# Side-chain edits to a nanobody against a bacterial RidA family protein

A tyrosine in a loop near the N terminus of the target, a bacterial RidA family protein, drew together much of the starting nanobody: framework, CDR2 and CDR3 side chains all rested against it. The structures and changes in binding described here came from computation, and none was measured.

Target sequence: MTERINISSGSPYEATVGYSRAVKVGSQVFVAGTTAPGVDAEEQAREIFERIGAGLEQAGASLSDVVRTRVFLVDIERDFDAVGAVHGEVFGEIRPACAFIGTAGLVAKDLLLEVEVDAIISE

Starting nanobody: QVQLVESGGGLVQAGGSLRLSCAVSGRTDDDDDYGWFRQAPGKEREFVATILYVGGFPLYADSVKGRFTISRDTAKNMVFLQMNSLKIEDTALYYCAVITIIIFDDPDPAKYVDYWGQGTQVTVSS

Backbone model:
């Protein structure tokens, strides 16, 4: 049976919503949708990828293991260029399957984007 | 200037109930998130509950889930914490807070508090 590990963020919000920071199933790692503080989408994106990197590390993975990114933008017309540039800096050599998606909103005010990633740890 | 004034604390026997109130004044923006935190003697301040502007959705610490209920009355600029089935370990100074942003993967929500109230004491006796 493939082992499943739920990795906690330590956030007290986990109890009410019922979520994990990441879920590892064998070599597959699913990192929860991640947001971050920042004055604009570029700052939020840079911090998001740092937080995603930390979440992957807790699962024994790294950004180089990422095979899928999904980027949800509250204002895709305004923010795609800046967030796309950050994504390119982080993943320019890794080149995961990627989607950028416009959304009506996120769970809290002032959040401009949320990112989720899937990773597969290589043997 | 934003002010948060808590009331409703006091002495209560274990198993009892209390309702805390937080009067919010000085706000020009009604889309803030609000929360309750508490600090027992010799311990760090800990998260209790938050109520999101979006949908009025409540979030609770595991230790109070099912016993405490957070609510707000936007017309009166009030935030409430209904505390049922109180335990001795609920004894603490309870703070109302304005939360600037909710980050689900951060273990310390207090980092994102913009304004704190002065606190109201809740003491649970056996």
């Amino acid at each position: 049976m493939t082992e499943r590990i739920n990795i906690s963020s330590g956030s007290p919000y986990e109890a009410t919503v019922g979520y994990s920071r990441a879920v590892k199933v064998g070599s597959q790692v699913f990192v929860a949708g991640t947001t971050a503080p920042g004055v604009d989408a570029e700052e939020q994106a840079r911090e998001i990828f740092e937080r995603i990197g930390a979440g992957l590390e807790q699962a024994g993975a790294s950004l180089s293991d990422v095979v899928r990114t999904r980027v949800f933008l509250v204002d895709i017309e305004r923010d795609f260029d800046a967030v796309g540039a950050v994504h390119g800096e982080v993943f320019g050599e890794i080149r995961p399957a990627c989607a950028f998606i416009g959304t009506a909103g996120l769970v809290a005010k002032d959040l401009l984007l949320e990112v989720e990633v899937d990773a597969i740890i290589s043997e | 200037q934003v002010q948060l004034v808590e009331s409703g604390g006091g002495l209560v026997q274990a198993g009892g109930s209390l309702r805390l109130s937080c009067a919010v004044s000085g706000r020009t923006d009604d889309d803030d998130d609000y929360g309750w935190f508490r600090q027992a003697p010799g311990k760090e301040r800990e998260f209790v509950a938050t109520i999101l502007y979006v949908g009025g959705f409540p979030l609770y610490a595991d230790s109070v889930k099912g016993r405490f209920t957070i609510s707000r009355d936007t017309a009166k600029n009030m935030v409430f914490l209904q505390m049922n089935s109180l335990k001795i370990e609920d004894t603490a100074l309870y703070y109302c807070a304005v939360i600037t942003i909710i980050i689900f993967d951060d273990p310390d929500p207090a980092k994102y508090v913009d304004y704190w109230g002065q606190g109201t004491q809740v003491t649970v006796s056996s």

That tyrosine, target Y13, was surrounded by binder F47, T50, L59, I102, F104 and P109. The backbone of F104 also hydrogen-bonded to target S11 and Y19. Salt bridges joined binder D31 and D32 to target K109, binder D105 to target R21 and R51, and binder D106 to R51. This design was the first lead, and each step was made on, and compared with, the current lead.

## Step 1: V54I, I102A and I103G

Combining V54I in CDR2 with I102A and I103G in CDR3 weakened predicted binding, and the edits were dropped. Binder I102 had lain against target Y13 and A108, and I103 against target A36 and P37, whereas V54 only grazed the target. The variant could not be placed reliably. Loss of hydrophobic bulk from CDR3 was a plausible cause, although V54I may have contributed.

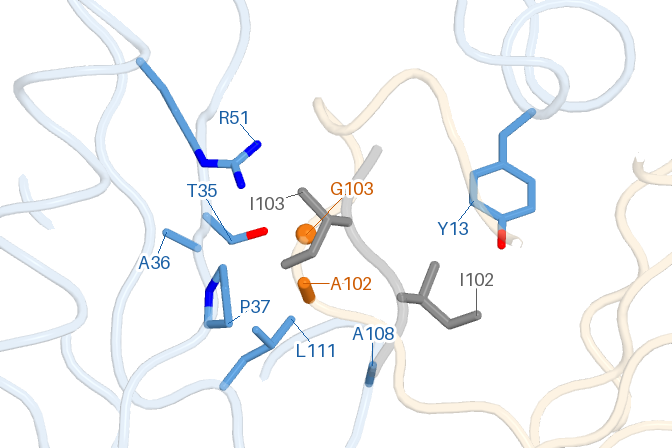
I102A and I103G laid onto the earlier pose near target Y13, A36, P37 and A108, with old side chains gray, new ones orange and target residues blue. Dashes in these pictures mark polar contacts in a single prediction; the text follows the consensus of the predictions, so the two can differ.

## Step 2: I103Y and D106L

With I103Y and D106L in CDR3, the nanobody was predicted to bind far worse, so the current lead stayed. No dependable binding geometry emerged. Leucine could not preserve the salt bridge from binder D106 to target R51, and tyrosine may have fitted poorly where I103 had met target A36 and P37.

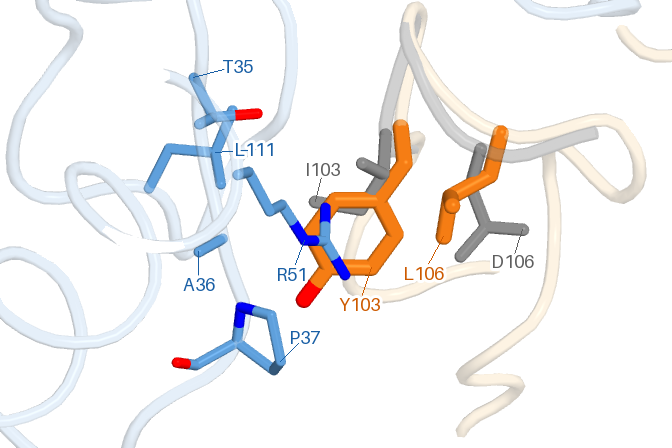
I103Y and D106L with target A36, P37 and R51.

## Step 3: D31T and I103F

The modelled interface deteriorated after D31T in CDR1 and I103F in CDR3, and neither was kept. Threonine removed a charge that had paired with target K109, while phenylalanine replaced a branched side chain with a flat ring beside target A36 and P37. Either could have mattered, but the variant's position was too uncertain to reveal new contacts.

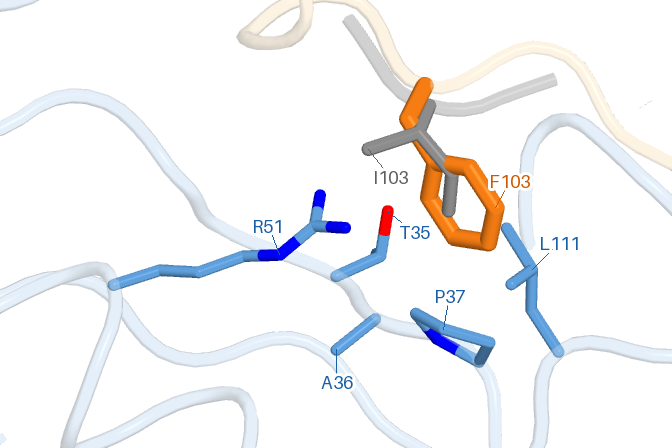
I103F with target T35, A36 and P37.

## Step 4: L59G and P109I

L59G in CDR2 and P109I in CDR3 left predicted binding about the same, and the current lead was retained. Binder L59 had rested on target Y13 and T16, but glycine merely brushed P12 and Y13. Binder I109 kept the proline's contact with target P12 and lost Y13.

Elsewhere, binder T50 gained a hydrogen bond to target Y13, and binder L52 and V54 settled against target Y13 and V107, respectively. These gains may have offset the losses, which extended to contacts made by binder F47, Y60 and D62.

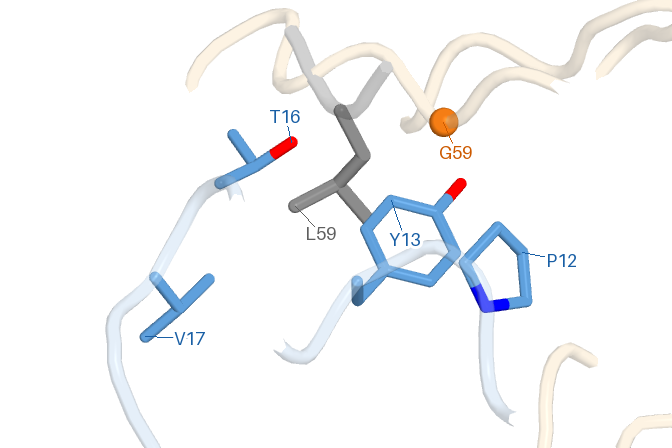
L59G with target P12, Y13, T16 and V17.

## Step 5: D31W and P58T

Predicted binding was weaker with D31W in CDR1 and P58T in CDR2, and both were discarded. Binder P58 had scarcely reached target T16, whereas D31 had formed a salt bridge with target K109. Losing that charge pair was a reasonable explanation, though the variant had no trustworthy pose and replacing proline could also have altered CDR2.

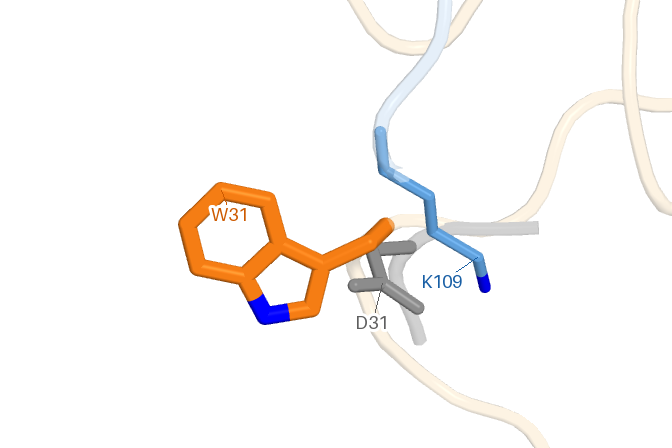
D31W with target K109.

## Step 6: L59H and Y112T

The variant carrying L59H in CDR2 and Y112T in CDR3 was predicted to bind worse and was set aside. Its placement was unresolved. Histidine put a polar ring where leucine had touched target Y13 and T16, and threonine was probably too short to reproduce the hydrogen bond from binder Y112 to target R51.

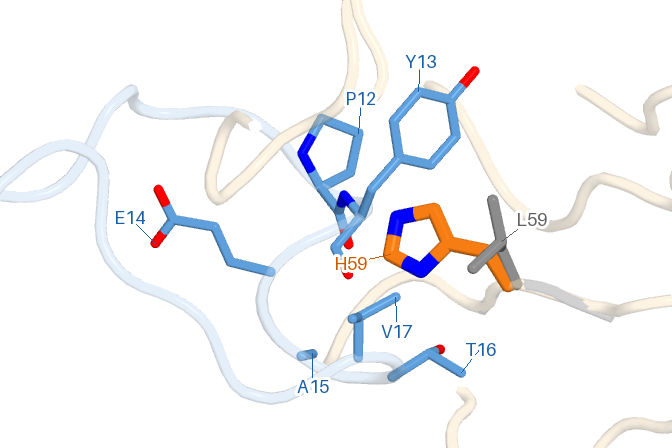
L59H laid onto the earlier pose near target Y13, T16 and V17.

## Step 7: D32L, P107R and P109G

D32L in CDR1, together with P107R and P109G in CDR3, made predicted binding far weaker, leaving the current lead in place. Binder D32 had paired with target K109, P107 had lain on target G10, and P109 on target P12 and Y13. No reliable complex was obtained. Besides the lost charge, replacing both prolines may have loosened CDR3.

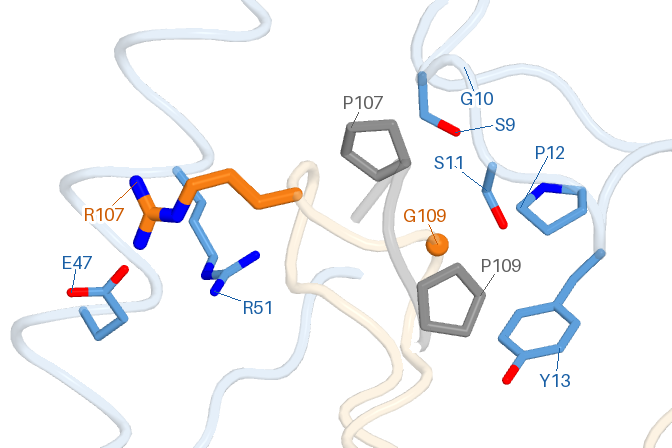
P107R and P109G laid onto the earlier pose near target G10, P12 and Y13.

## Step 8: P58K, I102S and I103V

The modelled interface deteriorated with P58K in CDR2 and I102S and I103V in CDR3, and none was carried forward. The new contacts could not be established. Binder P58 had been marginal to the interface, so the likelier causes were a small polar serine facing target Y13 and A108 and a shorter side chain facing target A36 and P37.

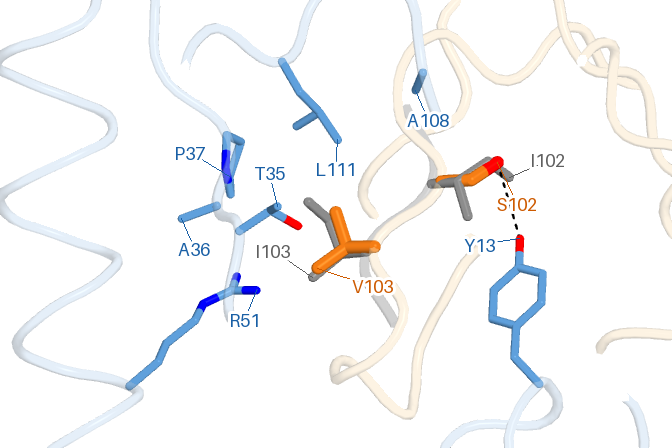
I102S and I103V with target Y13, A36, P37 and A108.

## Step 9: L59F and I101Y

L59F in CDR2 and I101Y in CDR3 strengthened predicted binding, and this variant became the current lead. Binder F59 preserved the contacts with target Y13 and T16 and extended to V17. Binder I101 had touched only target L111, whereas tyrosine also reached P37 and D110 and hydrogen-bonded to the backbone of G38.

Binder I103 gained contact with target T35, and F104 a backbone hydrogen bond to target S9, while binder Y60, D62 and K65 lost interactions with target A15 or T16. Both larger rings appeared to cover available surface, but their contributions could not be separated.

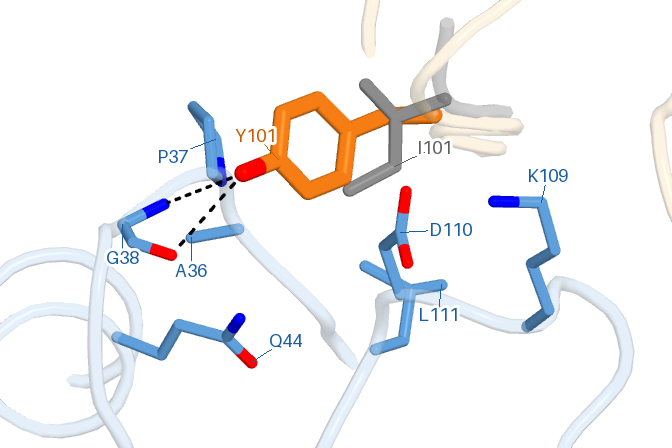
I101Y with target P37, G38, D110 and L111.

## Step 10: D32E and F59H

After D32E in CDR1 and F59H in CDR2, the design was predicted to bind worse, and the current lead stood. Binder E32 maintained the salt bridge to target K109, while H59 still met target Y13 and T16 but lost V17. As in step 6, histidine may have suited this largely nonpolar patch poorly, although a cost from the longer glutamate could not be excluded.

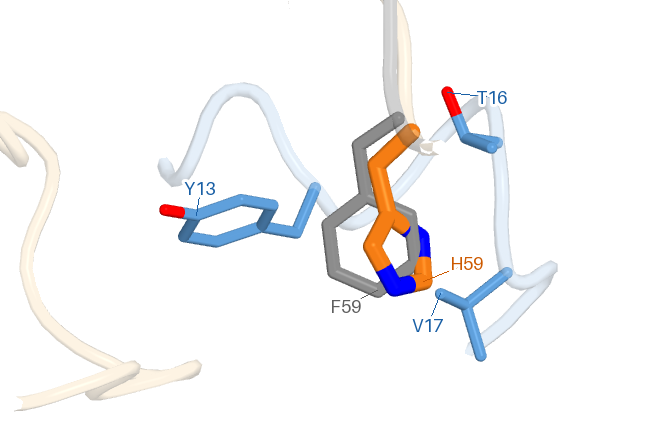
F59H with target Y13, T16 and V17.

## Step 11: I102L and P109R

Predicted binding became far weaker with the CDR3 edits I102L and P109R, which were not retained. Both original residues had bordered target Y13, and the variant had no credible pose. Since isoleucine had been tolerated at binder position 109 in step 4, arginine's charge and length were more suspect than the loss of proline itself. Altered branching at position 102 may also have mattered.

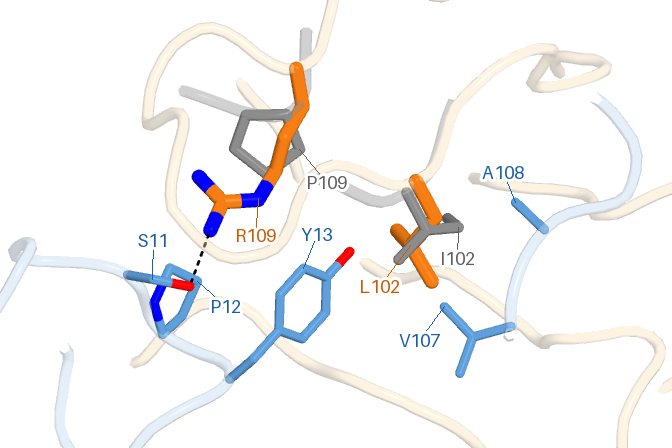
I102L and P109R with target P12, Y13 and A108.

## Step 12: T100K and D105L

The modelled interface improved with T100K and D105L in CDR3, and both entered the current lead. Binder T100 had hardly touched target D110, but lysine lay against it and formed a salt bridge. Binder L105 gave up the aspartate's salt bridges to target R21 and R51 and nestled among target S9, Y19, R21, A32 and T34.

This suggested that the pocket accepted a hydrophobic side chain despite the nearby arginines, though neither edit was tested alone. Binder I103 also gained contact with target L111, and F104 lost its hydrogen bond to target S9.

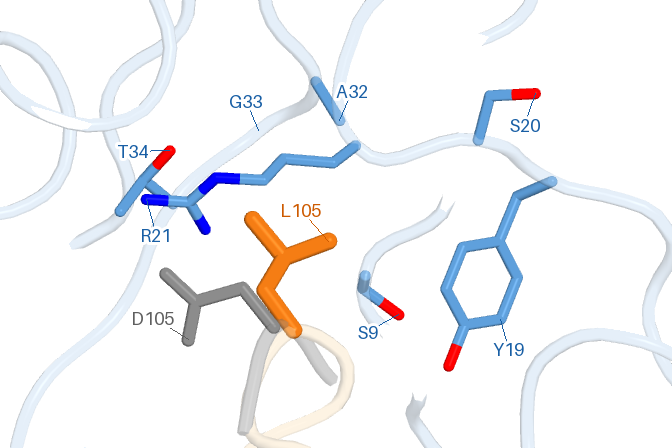
D105L with target S9, Y19, R21, A32 and T34.

## Step 13: K100T and Y101G

K100T and Y101G in CDR3 gave weaker predicted binding and were dropped. Threonine still touched target D110 but could not form the salt bridge. Glycine lost the tyrosine's contacts with target P37, G38, D110 and L111, and binder I102 and I103 also lost some packing. A new salt bridge from binder D29 to target K109 apparently did not compensate.

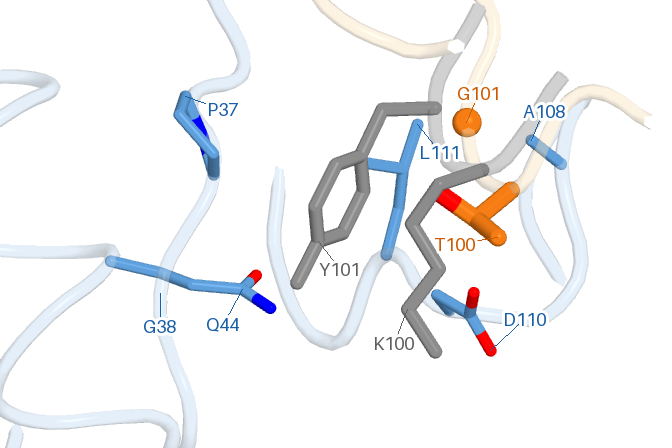
K100T and Y101G with target P37, G38, D110 and L111.

## Step 14: D33N, Y53H and G56D

With D33N in CDR1 and Y53H and G56D in CDR2, the nanobody was predicted to bind better, and all three joined the current lead. Binder D33 had made no stable contact, whereas asparagine hydrogen-bonded to the backbone of target V107. Binder D29 gained a salt bridge to target K109, and I103 lost contact with target L111.

The asparagine amide, which can donate a hydrogen bond where a carboxylate cannot, offered the most direct explanation. Positions 53 and 56 had no persistent target contact before or after, so any contribution from them remained unexplained.

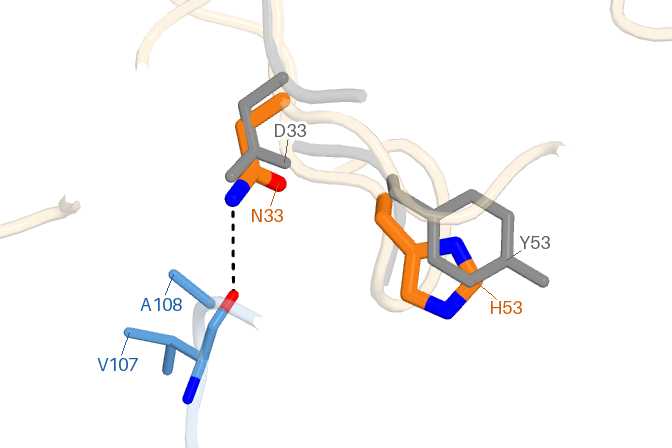
D33N and Y53H with target V107 and A108.

## Step 15: D31N and I103A

The modelled interface deteriorated sharply with D31N in CDR1 and I103A in CDR3, and the current lead was unchanged. Binder N31 stayed against target K109 without the salt bridge. Binder A103 lost the isoleucine's packing against target T35 and A36 and only skimmed S11 and Y13.

Binder Y101 now engaged T35 and A36, while K100 lost its pairing with target D110. CDR3 may thus have rearranged around the vacated space, although that effect could not be separated from the lost CDR1 charge.

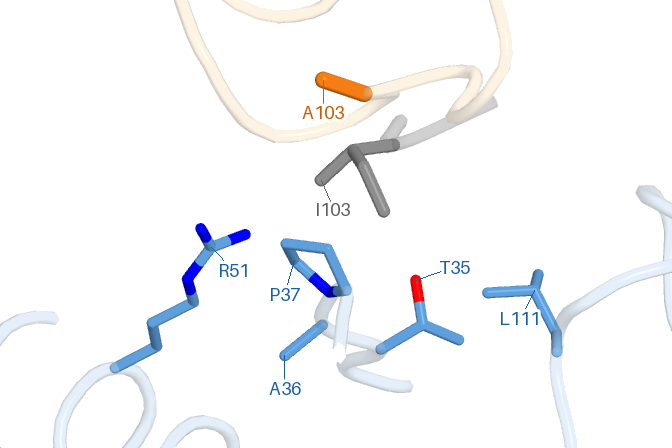
I103A with target T35, A36 and P37.

## The resulting design

The best design came from step 14 and was predicted to bind far better than the starting nanobody. It carried D33N, Y53H, G56D, L59F, T100K, I101Y and D105L.

Final nanobody: QVQLVESGGGLVQAGGSLRLSCAVSGRTDDDDNYGWFRQAPGKEREFVATILHVGDFPFYADSVKGRFTISRDTAKNMVFLQMNSLKIEDTALYYCAVIKYIIFLDPDPAKYVDYWGQGTQVTVSS

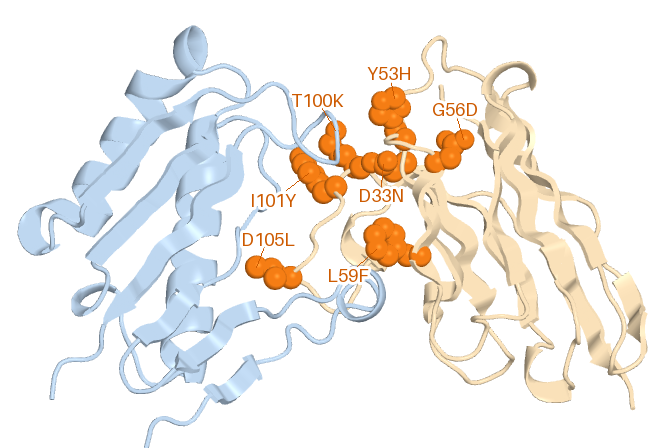
The final complex, with the target pale blue, the binder pale orange and side chains that differ from the start as orange spheres.

## What the predictions favored

The predictions favored a largely nonpolar enclosure for target Y13, built from binder F47, F59, I102, F104 and P109, with a hydrogen bond from T50. In CDR3 they favored leucine at 105 beside target Y19 and R21, and tyrosine at 101 spanning target P37 and L111. F104 was central but never edited. Around this core, the preferred design matched the target's charges: CDR1 aspartates 29, 31 and 32 faced K109, binder K100 faced D110, and binder D106 faced R51. Binder N33 added a hydrogen bond to the target backbone.

Because edits always came in groups, these preferences remained inferences. Every variant that replaced binder I102, I103, D31 or D32 was predicted to bind worse, even when the replacement was conservative. The predictions also argued against histidine at 59, glycine at 101, and glycine or arginine at 109. They favored keeping the CDR3 isoleucines and the charges around target K109, and adding contacts from neighboring positions.